Q: What surface of the target does this binder cover?

A: The site spans a short helix, neighbouring strands and loops, and a stretch near the C-terminus of an FeS cluster biogenesis domain-containing protein from Paenibacillus. All structures and outcomes here are computed predictions, untested by experiment.

Q: The target sequence is: MKIQVTPLAEKRLKERLGSQPGTFKLFYDTVDCGCDGINVLLILDKPDTGDLHVDAGDLPVVVGNQHEIFYEEQLKLDADANTSTFKLSSDSQLYGQNILVRDTRGLQEFESAPASACEVRTRS

The starting 93-residue minibinder is: GPSGPPLAIIEISKEDFEYMLKNPEDPNIRRIIDSILFLGRYYFIIELEKKGSRVRFYFYPKSPSIYKKGRPILERLGKLIRKYFRVRVRIQQ

The two are predicted to dock like this:
Amino acid sequence: MKIQVTPLAEKRLKERLGSQPGTFKLFYDTVDCGCDGINVLLILDKPDTGDLHVDAGDLPVVVGNQHEIFYEEQLKLDADANTSTFKLSSDSQLYGQNILVRDTRGLQEFESAPASACEVRTRS
Amino acid sequence: GPSGPPLAIIEISKEDFEYMLKNPEDPNIRRIIDSILFLGRYYFIIELEKKGSRVRFYFYPKSPSIYKKGRPILERLGKLIRKYFRVRVRIQQ
């Protein structure tokens, strides 16, 4: 998977990263069951276990192993000129137009909700 | 079961399915398992059928919007599984 990051997007992401070490994560955030999720860019202290590397040029970017199948092989990340948001797209699809960056560095000590193992049922 | 036809059927051997269940810590297996569990939580009703020496996963979209978006996602899931296992994938046009 490769993300072409535009010059403006790269500049703004580097500004958000600052001098502190970090990794961007393309995260598919779901609010309700069965509904479309939204794409968010997280900044992590380090990749989570199982995160996959994304070729984004000089930017350190990862994606969750459970999310990799949601994205095409070739993506573009662009910055909105007037807001602090980003656009993620491919030649065929818009993935999000108002993507936020959430810096979570130093906050990963919060308890995570456990993943449910009951999403697959036996056919009756 | 859910009303209407599944969007896809993914079929693997019983041996390969059991291998996946016994090796959940293998990073390659974890990619497949985590993808399926995430789909079952948010996108699809997933039903499992054991049929002789084969295991079938039936993917029923949870909503009409997922029906349109789900096909390329399930194609990529099939491609991911095929890296490690012999898999048969049938996706509704």

What does R41N+S65A do to the binder's predicted affinity?

A: Nothing meaningful. These substitutions sit in binder helices 2 and 3. Neither the start nor the variant can be placed reliably on the target, so there are no contacts to compare.

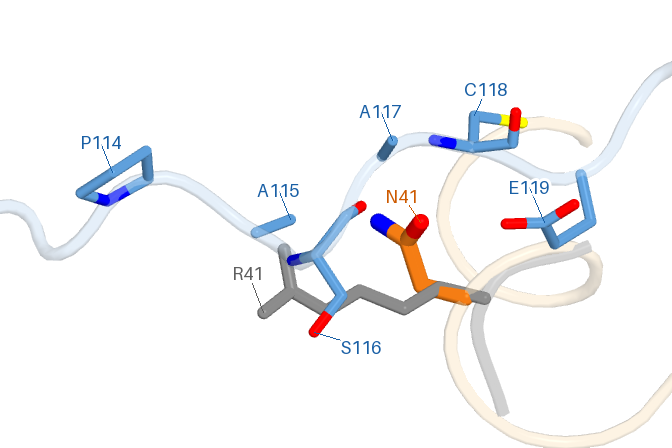
Binder R41N near target P114 through E119, with the old side chain gray, the new one orange and target residues blue. Only one of the repeated predictions is pictured each time, with dashes for its possible hydrogen bonds; the text follows the consensus of the predictions, so the two can differ.

Q: Would you expect S63L+I73M to help the binder engage?

A: No, it should hinder engagement. A binder loop gains a hydrophobic side chain and helix 3 a more flexible one, but docking stays uncertain and neither can be singled out.

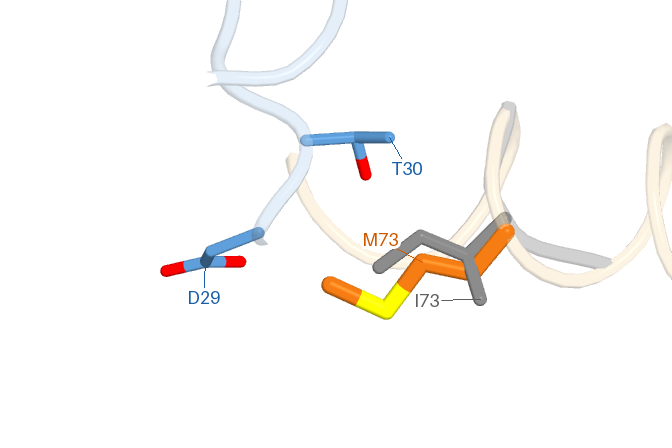
Binder I73M with target D29 and T30.

Q: Is Y42H+L48V better, worse or the same as the best design so far?

A: About the same, by prediction. It does adopt a defined pose: binder H42, in helix 2, touches and hydrogen-bonds to target T30, while V48, in strand 2, pairs backbones with target R121 and R123. The substitutions are not kept.

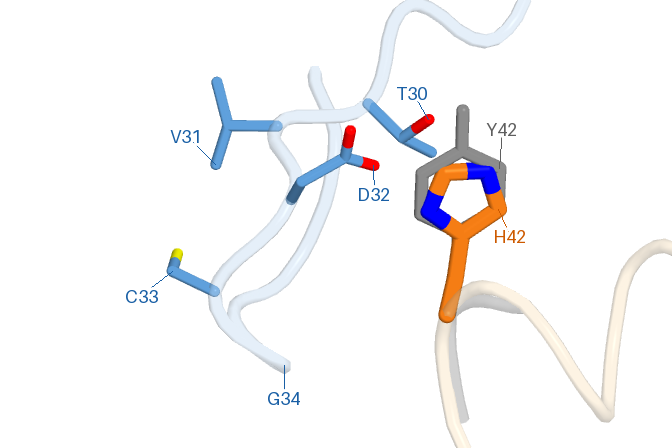
Binder Y42H with target T30 through G34.

Q: I only have budget for improvements. Does D34L+Y58W qualify?

A: It doesn't; predicted binding goes down. Binder helix 2 loses a charge and strand 3 gains a larger ring, but without a dependable pose the cause is unclear.

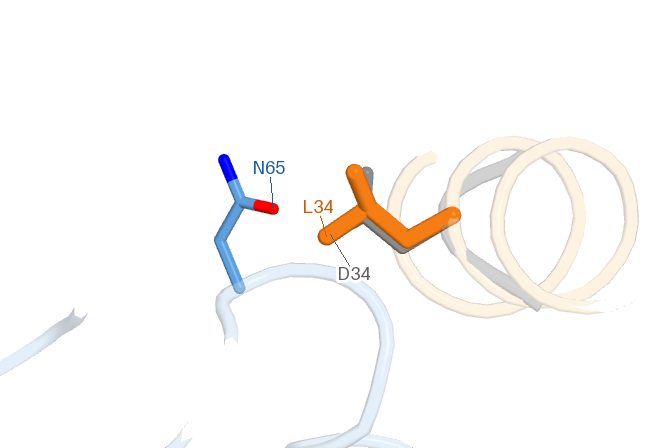
Binder D34L with target N65.

Q: What does I46V do to modelled affinity?

A: It holds steady. This trims a carbon from a side chain in binder strand 2, and placement remains unresolved.

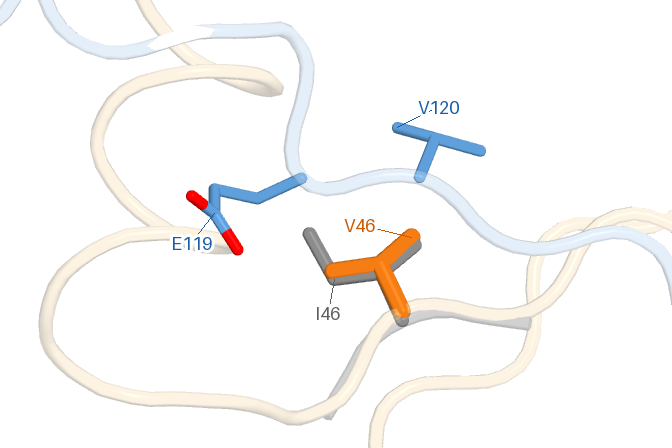
Binder I46V with target E119 and V120.

Q: Should L77P help engagement?

A: No, it is expected to hinder it. Proline lacks the backbone hydrogen a helix relies on, so it may distort binder helix 3, though no reliable contacts confirm this.

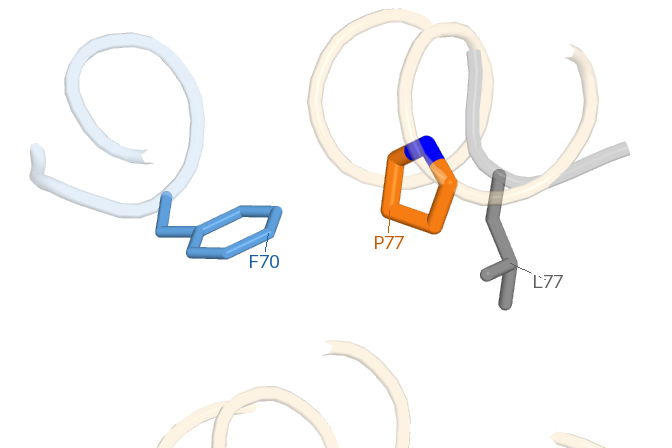
Binder L77P with target F70.

Q: How does Y42H alone compare with the best design so far?

A: Predicted binding is about the same. Binder H42 again meets and hydrogen-bonds to target T30, and here its backbone also bonds to that of target G34. Plausible contacts do not guarantee an improvement.

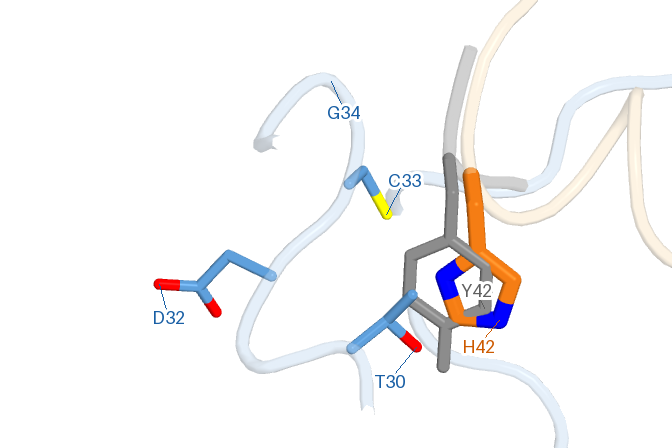
Binder Y42H with target T30, D32, C33 and G34.

Q: Does L80R earn a place in my budget?

A: No, computed binding falls. A charge replaces a hydrophobic side chain in binder helix 3, with no trustworthy pose to explain the loss.

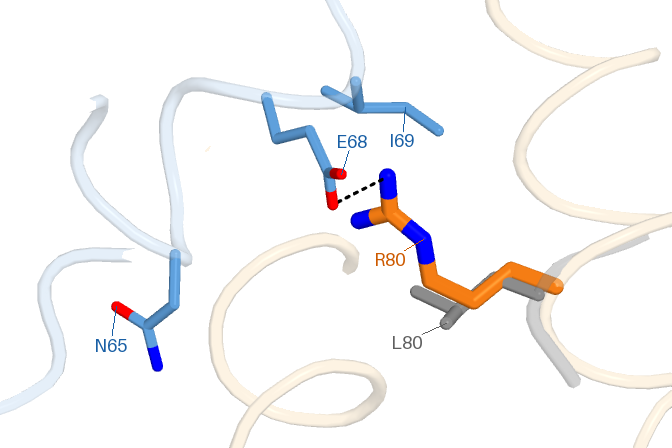
Binder L80R with target N65, E68 and I69.

Q: How does R30Y affect predicted affinity?

A: It lowers it. Binder helix 2 trades a charge for an aromatic ring, and docking is too uncertain to say why that hurts. The start remains the best design so far.

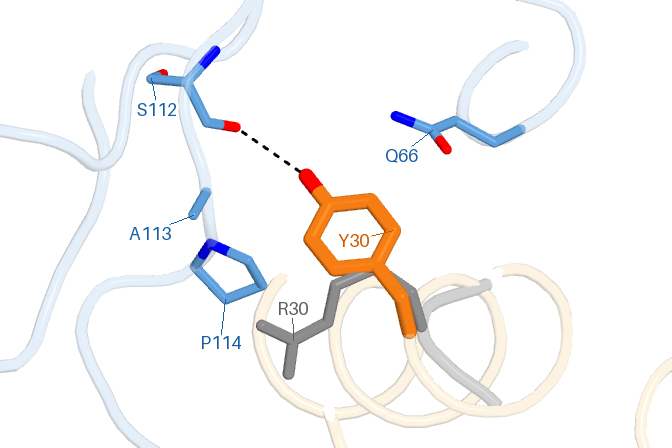
Binder R30Y with target Q66, S112, A113 and P114.

Q: Would you expect R31Q to help?

A: Yes, it should. The binder now takes a well-defined pose, with Q31, in helix 2, resting against N65 and hydrogen-bonding to E68 on the target's helix. A shorter, neutral amide may fit this polar spot better than arginine. R31Q is carried forward.

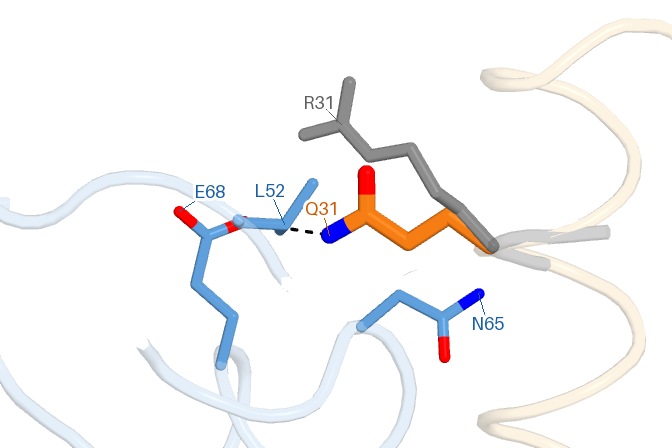
Binder R31Q with target L52, N65 and E68.

Q: On that background, is L39H+Y58I better, worse or the same?

A: Far worse, in the predictions. Binder L39, in helix 2, lies against target I69 and F70, and Y58, in strand 3, contacts and hydrogen-bonds to target R123. The variant has no settled pose. A polar ring may suit the hydrophobic patch poorly, and isoleucine cannot make tyrosine's hydrogen bond, but this trial cannot separate the effects.

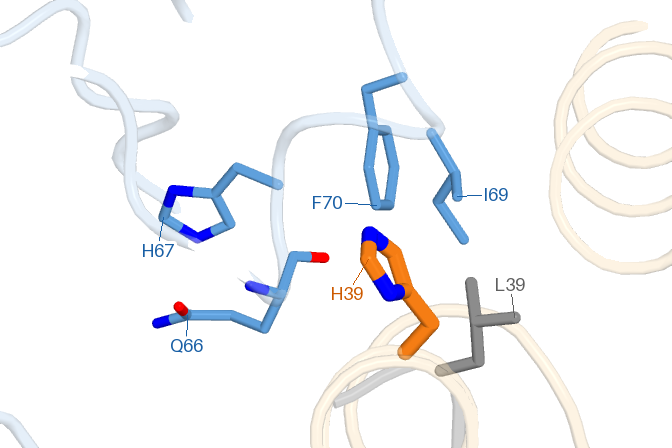
Binder L39H with target Q66, H67, I69 and F70.

Q: Does R76V qualify as an improvement?

A: It doesn't; predicted binding drops sharply. From helix 3, binder R76 hydrogen-bonds to the backbone of target I69 and F70 and leans on I69 and Y71. Valine has neither the reach nor the side-chain donors, which probably explains why placement becomes uncertain.

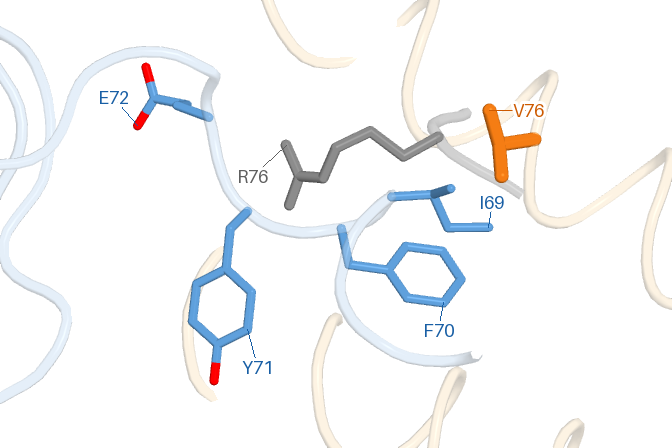
Binder R76V with target I69 through E72.

Q: With Q31 present, what does L80R do to modelled affinity?

A: It lowers it greatly. Binder L80 only grazes target I69, yet arginine leaves no reliable pose. A long, charged side chain may be hard to accommodate beside that hydrophobic residue, or may disturb the binder's own packing.

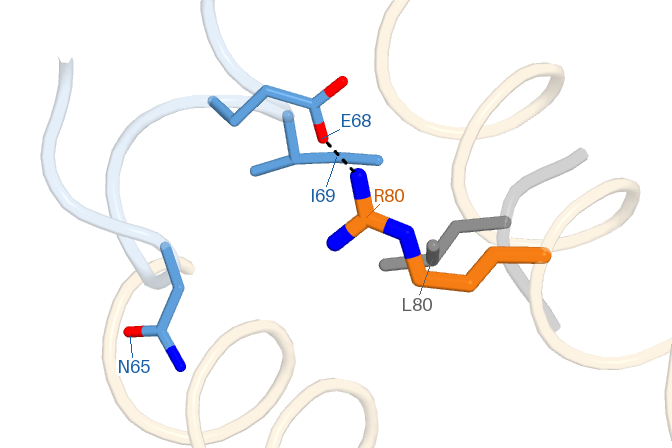
Binder L80R with target N65, E68 and I69.

Q: Would Q31E be expected to aid engagement?

A: No, it should hinder it severely. Binder Q31's contacts with target N65 and E68 give way to uncertain docking. Glutamate is similar in size, but lacks the amide donor and probably repels target E68.

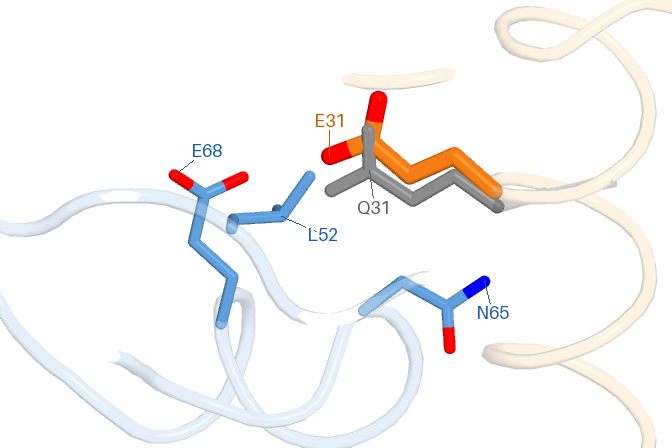
Binder Q31E with target L52, N65 and E68.

Q: Is Y43M better, worse or the same as the best design so far?

A: Far better, by prediction. Binder Y43, in helix 2, touches target Y28 and F70 and hydrogen-bonds to Y28, whereas methionine keeps only F70. Elsewhere, binder S65 gains a hydrogen bond to target D36 and binder L80 closes onto target I69, while binder L48 loses touch with target V120. A slimmer, nonaromatic side chain may let the surfaces settle together, outweighing the lost bond. Y43M is kept alongside R31Q.

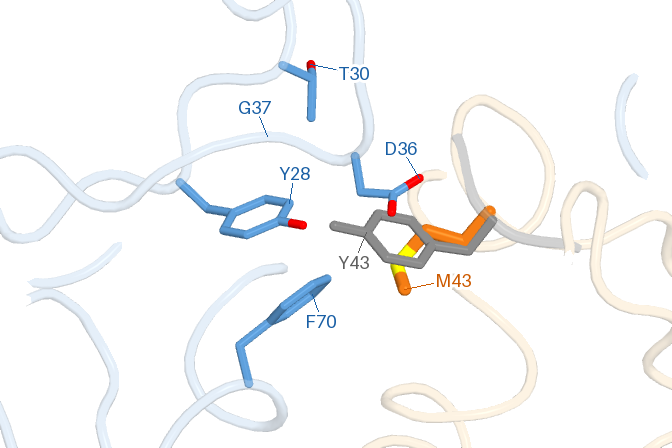
Binder Y43M with target Y28, T30, D36, G37 and F70.

Q: Is I46V worth my budget on this background?

A: No, predicted binding is flat. Either residue sits against target V120 and pairs backbones with target R121, so the extra carbon seems dispensable. Binder I45 also gains contact with target R121, without evident benefit. Isoleucine stays.

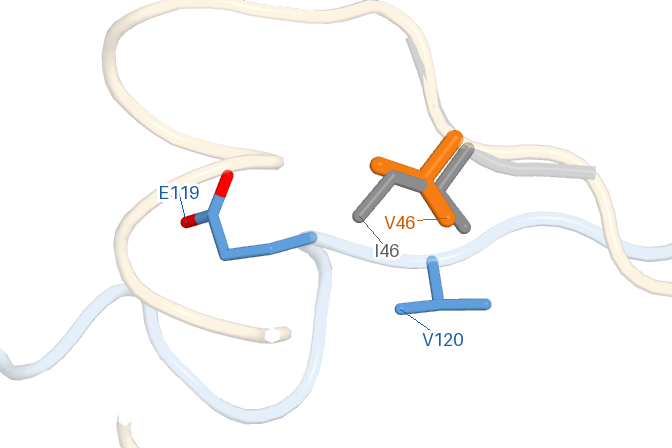
Binder I46V with target E119 and V120.

Q: What does M43L+I66M do to predicted affinity?

A: It raises it. Binder L43 retains target F70 and adds contact with D36. In helix 3, binder M66 rests against target D36, which isoleucine only brushes, and binder F38 gains contact with target T30. A closer fit around this target loop may be the reason, though neither substitution can be credited alone. Both are kept.

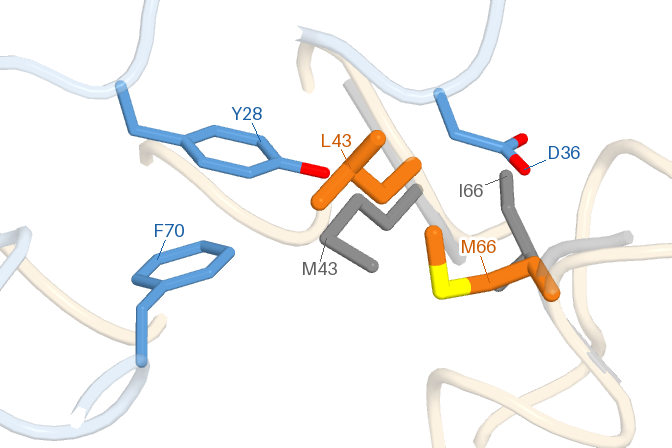
Binder M43L+I66M with target Y28, D36 and F70.

Q: Which design is best overall?

A: The one carrying R31Q+Y43L+I66M relative to the start. It is predicted to bind far better, with a confidently modelled interface.

Its sequence is: GPSGPPLAIIEISKEDFEYMLKNPEDPNIRQIIDSILFLGRYLFIIELEKKGSRVRFYFYPKSPSMYKKGRPILERLGKLIRKYFRVRVRIQQ

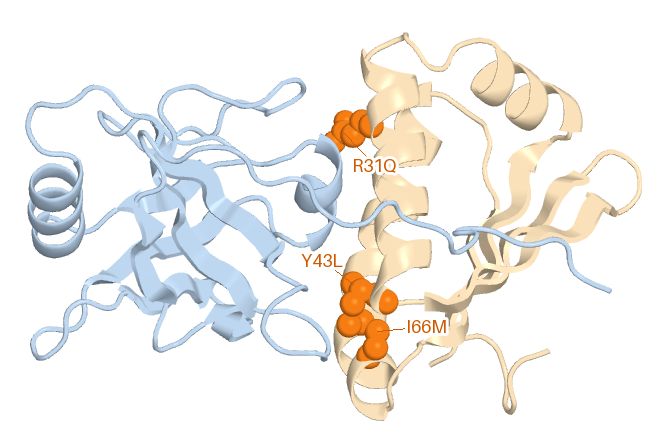
The final complex, with the target pale blue, the binder pale orange and side chains that differ from the start as orange spheres.

Q: What does this target want from a binder?

A: The predictions favor hydrophobic cover for target I69 and F70, supplied by binder F38, L39, L43, I73 and L80, with methionine or leucine preferred over tyrosine at 43. Beside that patch, they favor a neutral amide at binder 31 for target N65 and E68, and arginine at binder 76 to reach the target's backbone.

In the modelled complex, target D36 receives hydrogen bonds from binder S63 and S65 and a salt bridge from K69, with M66 alongside. Binder I46 and L48 pair backbones with the target's tail, where binder E47 forms a salt bridge with target R121. Several of these roles rest on the structure alone, and valine appears to serve equally at 46.

The predictions disfavor arginine or glutamate at binder 31, valine at 76 and arginine at 80. L39H+Y58I also fares badly, and on the starting design so do L77P, R30Y, S63L+I73M and D34L+Y58W, though less severely.